The target is competence protein ComK from Staphylococcus.

Target sequence: MKVAKRLLHINKLVPIYVNQQTILFPIRPQRSPIQCYINAKHIVAMHAINNHIIIVFEQQIQLIIDAPYTLIYNKWKESLLLSHLIPLNYAID

Starting nanobody, numbered sequentially along its chain: EVQLLESGGGLVQPGGSLRLSCAASGRTDSIYLEGWFRQAPGKGREFVATIFVSDGSTYYGDSVKGRFTISRDNSKNTAYLQMNSLRAEDTAVYYCAARLKGDYGFLSSDSFGYWGQGTQVTVSS

Computed backbone of the complex, before any changes:
Amino acid sequence: MKVAKRLLHINKLVPIYVNQQTILFPIRPQRSPIQCYINAKHIVAMHAINNHIIIVFEQQIQLIIDAPYTLIYNKWKESLLLSHLIPLNYAID
Amino acid sequence: EVQLLESGGGLVQPGGSLRLSCAASGRTDSIYLEGWFRQAPGKGREFVATIFVSDGSTYYGDSVKGRFTISRDNSKNTAYLQMNSLRAEDTAVYYCAARLKGDYGFLSSDSFGYWGQGTQVTVSS
């Protein structure tokens, strides 16, 4: 969490790096009573339909989220960036 | 609650057309998505099409894209599925389904909370 906040320059709804195959990002507000996480490494595509989003996973599994496309897409990008930045961070140390 | 009532099923020849209707009643202002699923004999429910109630955006299953059109008359709280160029493999029970605002879920039958009773569509020569 703390390393991800520093590398991504964000403080809220921070992606969780578990390993190179599992990077989880939240899709609900931070104070939600129930949080849902998506493994960014399992996403094959995102479809924008106006401001709506459909997330495509492997084997044509599709998820529709009642949330803005740009919010979810930015979380996906943050998660993928984190997967790149974590190895570089430890290689420098 | 939300209640859904389908109509318009029937027997049609290959290459023909049919239009299904789904009238919604109850707390219809809470609906985020309306859609259609179908179930062929011995198979699970397959996603057909969905419409976003807020702006009329649509999304289709690959097997029906280009042949089926979903639409909605918001003043009547009724969704329509126009089925053109029908094929034998389109034979199924067609179900209308709805999902409420503020939710998320897969394009699978177990992620929709409200269902109609189904209407039979048979495409046979």

Nothing here rests on a binding measurement, as every structure and outcome is a prediction.

## Round 1: Y32S and L33A

With Y32S and L33A in CDR1, the design ranked lower than the start, which remained the current lead. The binder's Tyr32 had rested against target Ile64 and Asp66 and hydrogen-bonded to the backbone of target Ile65, while its Leu33 also covered Ile64. The variant could not be placed reliably, possibly because two small side chains left that hydrophobic surface bare.

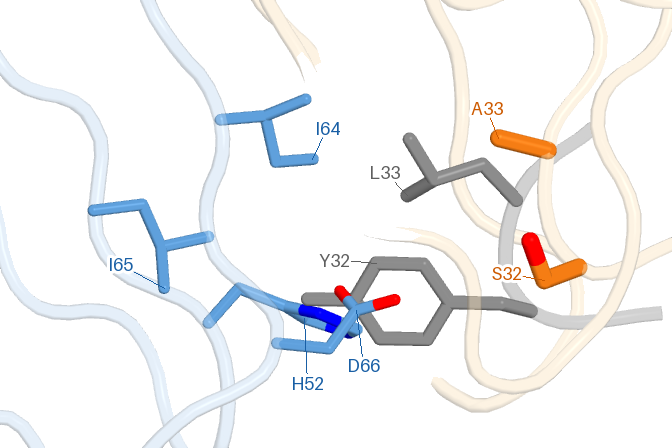
Y32S and L33A near target His52, Ile64, Ile65 and Asp66, with old side chains gray, new ones orange and target residues blue. Each close-up shows one of several predicted models, with close polar atoms joined by dashes; the text follows the consensus of the predictions, so the two can differ.

## Round 2: R99K and K101N

The CDR3 replacements R99K and K101N came out ahead in the prediction and entered the current lead. The old side chains had only grazed target Ile64 and Asp66, respectively, and the new ones made no lasting contact.

The differences lay nearby. Binder Asp103 gained a salt bridge to target Arg28 and contact with Asp66. Binder Tyr32 traded its Ile64 contact and Ile65 backbone bond for a hydrogen bond to Asp66, while binder Gly102 lost its own bond to Asp66. The pair may have helped by letting the loop settle differently.

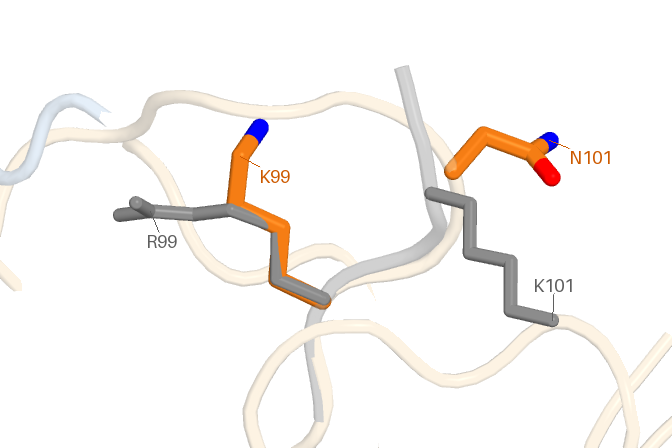
R99K and K101N, with the old binder laid onto the new pose and no target residue close enough to draw.

## Round 3: F52M and S54D

F52M and S54D in CDR2 ranked far lower and were dropped. The binder's Phe52 had lain against target His52 and Ile64, with its Ser54 just brushing His52. No dependable binding mode emerged for the variant. Flexible methionine may be a poor substitute for a flat ring, or the added charge may have been unwelcome.

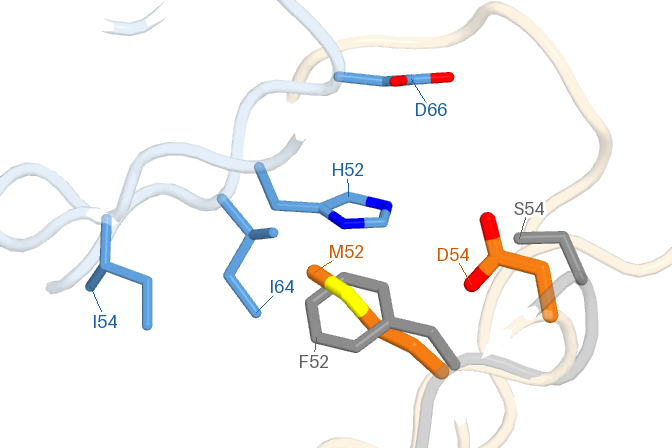
F52M and S54D with target His52, Ile54, Ile64 and Asp66.

## Round 4: G105A

G105A in CDR3 ranked higher and was carried forward. Glycine and alanine made the same backbone hydrogen bond with target Ile64, so no new contact accounted for the gain. Alanine allows fewer backbone conformations and may have steadied the loop along the target strand.

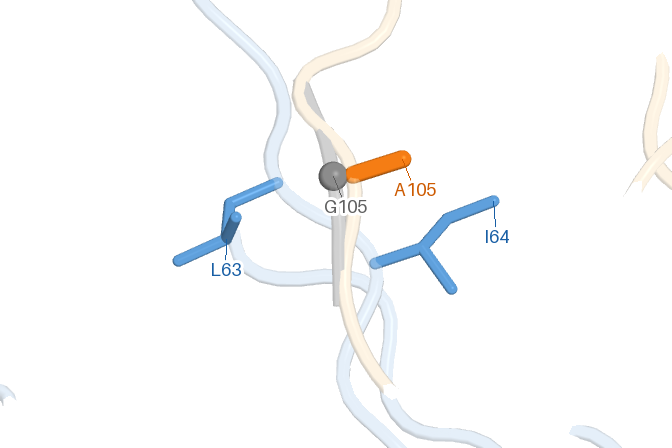
G105A beside target Leu63 and Ile64.

## Round 5: T58A and Y59A

The CDR2 pair T58A and Y59A ranked about level with the current lead and was not adopted. Binder position 58 skimmed target Ile49 both before and after. Binder Tyr59 had covered target Ile49, Ile54 and Gln62 and hydrogen-bonded to Gln62, whereas alanine only just reached Ile54. Meanwhile, binder Ala105 gained contact with target Ile64. Despite its many contacts, the tyrosine appeared dispensable.

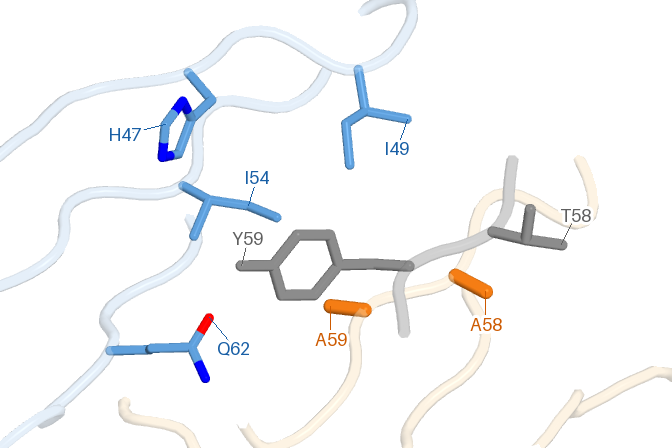
Y59A and T58A with target His47, Ile49, Ile54 and Gln62.

## Round 6: T58A and F112Y

Combining T58A with F112Y in CDR3 put the design behind in the prediction, and neither was kept. The faint contact between binder position 58 and target Ile49 persisted, and neither aromatic residue at binder position 112 engaged the target steadily. The contacts left this decline unexplained.

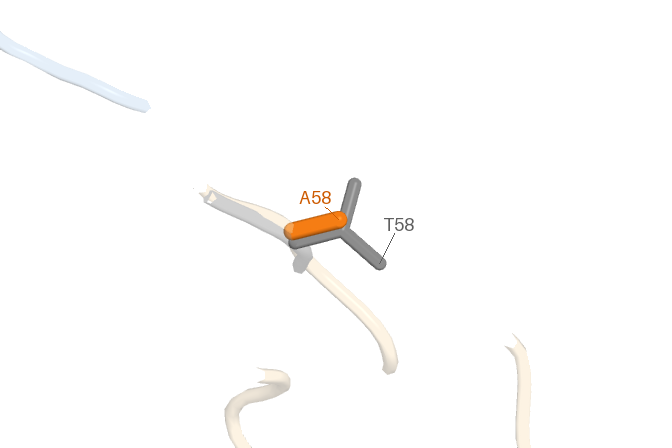
T58A, with no target residue near enough to draw.

## Round 7: D55H and A105Y

D55H in CDR2 together with A105Y came out far behind, leaving the current lead unchanged. Binder Asp55 had touched and hydrogen-bonded to target His52, and binder Ala105 had paired with the backbone of target Ile64. The variant's placement was uncertain. Histidine may have spoiled the polar pairing, or tyrosine may have crowded the strand.

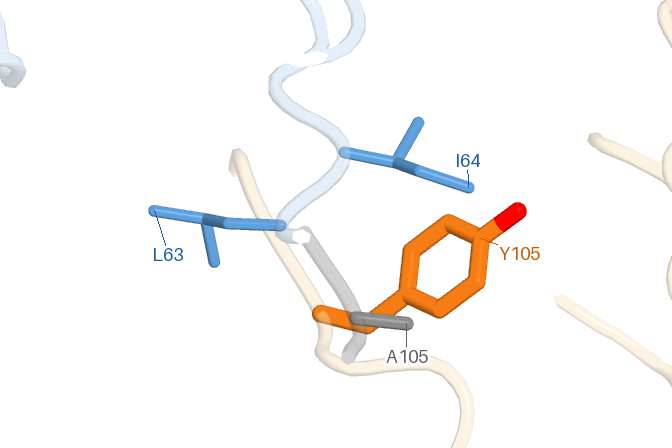
A105Y beside target Leu63 and Ile64.

## Round 8: Y104K and L107R

A design carrying Y104K and L107R in CDR3 ranked far lower and was set aside. In the current lead, binder Tyr104 leaned on target Leu63, while binder Leu107 lay against target Gln62 and Ile64 and shared a backbone hydrogen bond with Gln62. The prediction found no convincing pose for the variant. Two positive charges probably suited this largely hydrophobic surface poorly, especially with target Arg28 nearby.

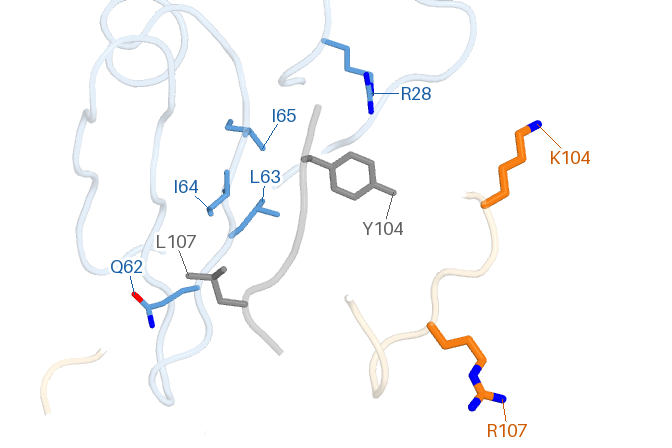
L107R and Y104K, with the variant laid onto the earlier design's pose, near target Arg28, Gln62, Leu63, Ile64 and Ile65.

## Round 9: F112Y

On its own, F112Y ranked far lower and was discarded. Again, neither side chain made steady target contact. The added hydroxyl may have disturbed how CDR3 folds against the nanobody's body, although the interface contacts could not show this.

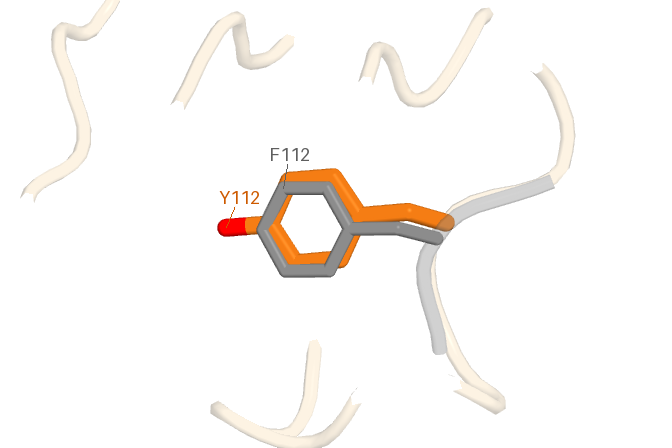
F112Y, with no target residue close enough to draw.

## Round 10: Y59A and S108T

Y59A paired with S108T in CDR3 came out ahead, and both joined the current lead. Binder position 59 gave up its hydrogen bond and close contacts, retaining only a light touch on target Ile54 and Gln62. Position 108 had no consistent target contact as either serine or threonine.

The binder's framework now took part: its Tyr60 made a backbone hydrogen bond to target Gln62, and its Asp62 met target Gln60. Binder Tyr104 gained contact with target Ile27, while binder Phe106 lost target Ile61. Removing the bulky ring may have let the framework approach, but Y59A had brought no gain alongside T58A, so the credit belongs to the pair.

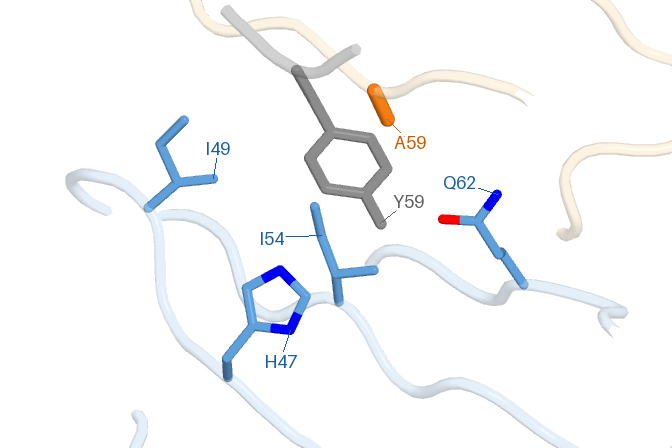
Y59A with target His47, Ile49, Ile54 and Gln62.

## Round 11: Y104L and L107F

Y104L and L107F fell far behind in the prediction and were not retained. Binder Tyr104 had spanned target Ile27, Arg28, Cys36 and Ile65; leucine kept Cys36 and Ile65 and met Leu63, but missed Ile27 and Arg28. Binder Phe107 preserved the old leucine's contacts and added target Ile54, and binder Phe106 regained target Ile61.

However, the new framework contacts disappeared, as did the contact between binder Leu33 and target Ile64. Hydrophobic character alone seemed insufficient when the shapes changed.

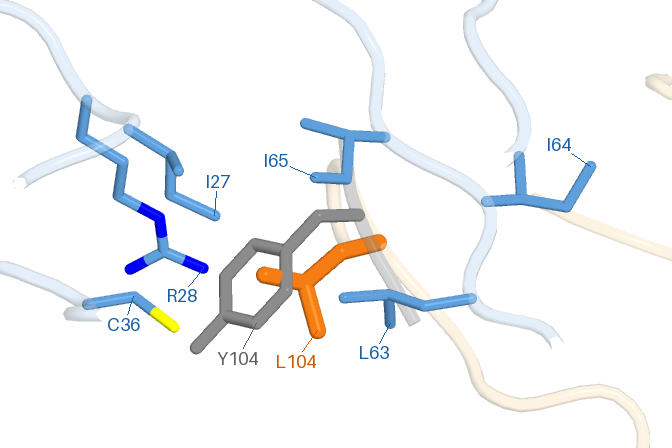
Y104L among target Ile27, Arg28, Cys36, Leu63, Ile64 and Ile65.

## Round 12: A105G

The reversal A105G ranked lower, so alanine stayed. In the current lead, binder Ala105 both touched target Ile64 and bonded to its backbone, whereas glycine kept only the bond. Binder Leu33 also lost Ile64, though binder Phe106 picked up target Ile61. In agreement with round 4, the methyl group appeared useful, perhaps both steadying the loop and filling a small gap.

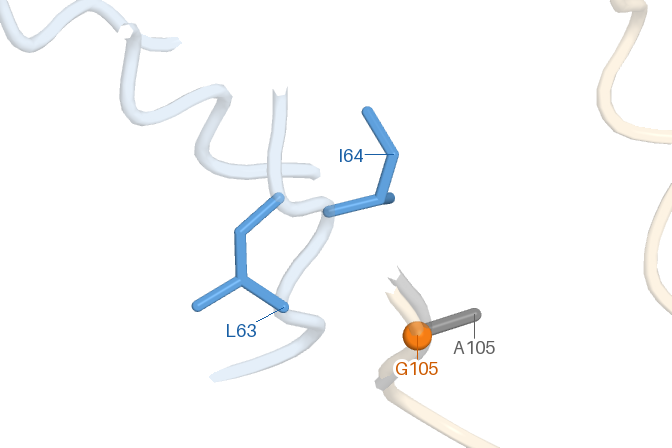
A105G next to target Leu63 and Ile64.

## Round 13: Y32F and Y104D

With Y32F and Y104D, the design ranked far lower, and the current lead stood. Phenylalanine lacked the hydroxyl available to binder Tyr32 for hydrogen bonding with target Asp66. Aspartate put a short, charged group where binder Tyr104 had covered target Ile27, Arg28, Cys36 and Ile65. The variant had no reliable placement, and either change could have been responsible.

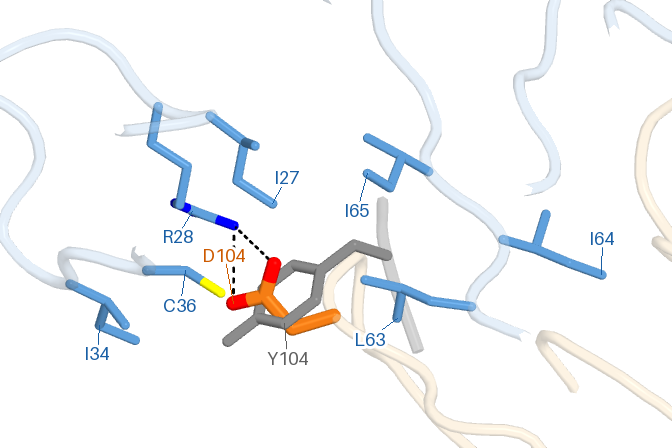
Y104D with target Ile27, Arg28, Ile34, Cys36, Leu63, Ile64 and Ile65.

## Round 14: Y32R and A105L

Y32R and A105L came out far behind and were abandoned. Binder Arg32 formed a salt bridge with target Asp66 but lacked the tyrosine's contact with target Ile64. Binder Leu105 kept both of alanine's interactions with Ile64.

Around them, binder Leu33 lost Ile64, binder Asp103 lost its backbone bond to Asp66, and binder Phe106 lost target Phe57. The larger side chain at 105 may have pushed its neighbors away, and the new salt bridge did not rescue the pair.

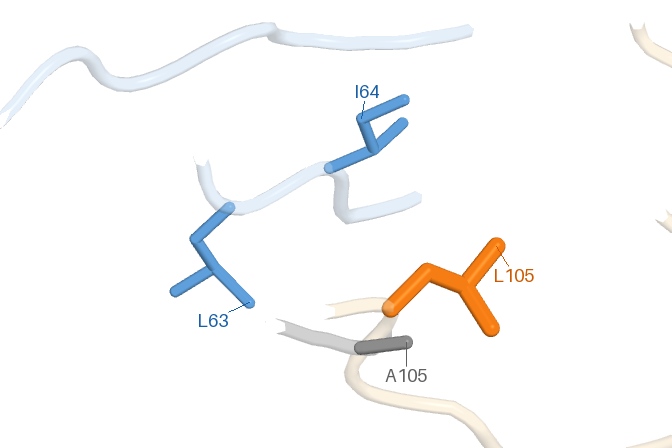
A105L beside target Leu63 and Ile64.

## Round 15: S54A

The single replacement S54A ranked lower and was left out. Binder Ser54 had only grazed target His52, and alanine made no stable contact. Binder Leu33 and Ala105 both lost their close fit against target Ile64, suggesting that the serine hydroxyl helped position the loops indirectly.

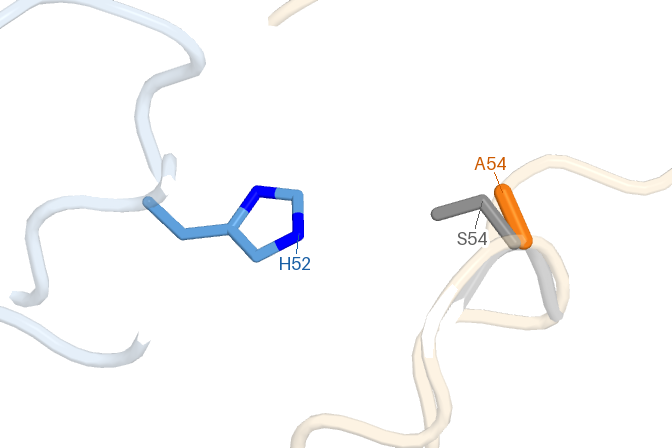
S54A near target His52.

## Round 16: A105W

A105W finished far behind the current lead and was not taken up. Binder Ala105 had sat snugly against target Ile64, bonded to its backbone, while the tryptophan variant could not be placed with confidence. This replacement tested bulk in isolation and, consistent with the tyrosine and leucine variants, suggested room for only a small side chain.

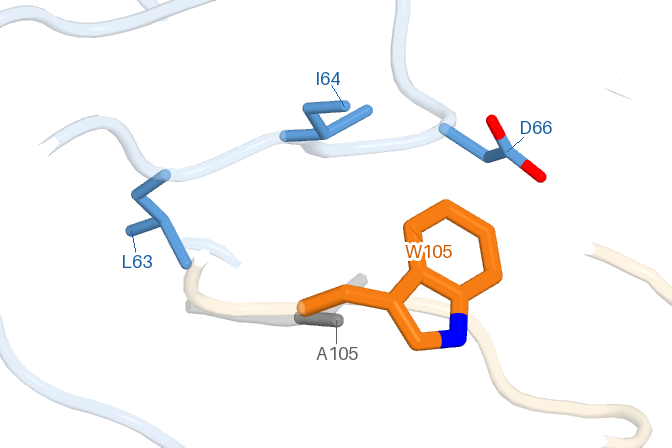
A105W with target Leu63, Ile64 and Asp66.

## Round 17: D103M

D103M in CDR3 ranked lower, and aspartate was retained. Methionine kept the backbone bond to target Asp66 and reached target Gln30, Arg31 and Ser32, but could not form the salt bridge to target Arg28. Binder Tyr104 left target Ile27, Arg28 and Cys36 for Pro29, while binder Phe106 gained target Ile61. The charge pair may therefore have also held the neighboring tyrosine in place.

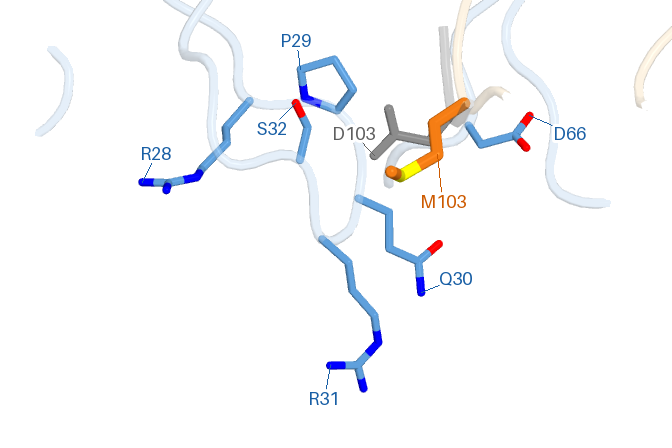
D103M with target Arg28, Pro29, Gln30, Arg31, Ser32 and Asp66.

## Round 18: F106I and L107F

F106I with L107F came out far behind in the prediction, and neither was carried forward. Binder Phe106 had nestled against target Phe57 and Leu63, and binder Leu107 against target Gln62 and Ile64, with a backbone bond to Gln62. No trustworthy pose was found for the variant. Losing the ring at 106 or adding one at 107 may have disrupted the fit along the strand.

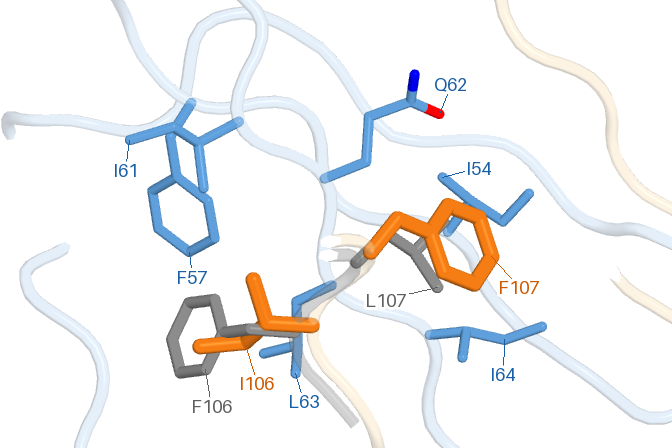
L107F and F106I with target Ile54, Phe57, Ile61, Gln62, Leu63 and Ile64.

## The final design and what the target wants

The best design was the lead from round 10, carrying Y59A, R99K, K101N, G105A and S108T. It ranked far higher than the start, with a moderately confident predicted interface.

Final sequence: EVQLLESGGGLVQPGGSLRLSCAASGRTDSIYLEGWFRQAPGKGREFVATIFVSDGSTAYGDSVKGRFTISRDNSKNTAYLQMNSLRAEDTAVYYCAAKLNGDYAFLTSDSFGYWGQGTQVTVSS

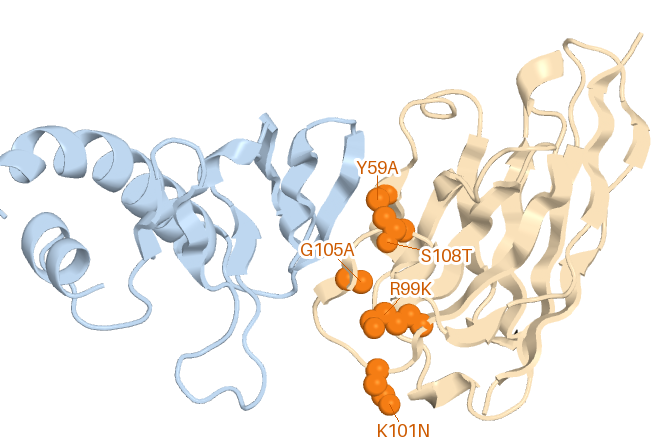
The whole final complex, with the target pale blue, the binder pale orange and side chains that differ from the start as orange spheres.

The predictions favor a CDR3 that runs along the target from Gln62 to Asp66, held by backbone hydrogen bonds from binder positions 103, 105 and 107. Position 103 prefers aspartate, which pairs with target Arg28. Position 105 prefers alanine, with enough side chain to touch target Ile64 without crowding it. The best designs kept aromatic rings at 104, against target Ile27, Arg28, Cys36 and Ile65, and at 106, against target Phe57 and Leu63, followed by leucine at 107, although these positions were only changed in pairs.

Around this core, the predictions favor covering target Ile64 with binder Tyr32, Leu33 and Phe52. Polar partners complete the site: binder Tyr32 for target Asp66, binder Asp55 for target His52, and binder Ser57 for target Asn50. Binder position 59 can be small, and alanine there, together with Thr108, accompanied framework contacts with target Gln60 and Gln62.

The predictions argue against bulk at binder position 105, charges at 104 or 107, and combinations that strip away the interface's aromatic rings at 32, 52, 104 or 106. They also favor keeping binder Ser54 and Phe112, which mattered despite having little or no contact with the target.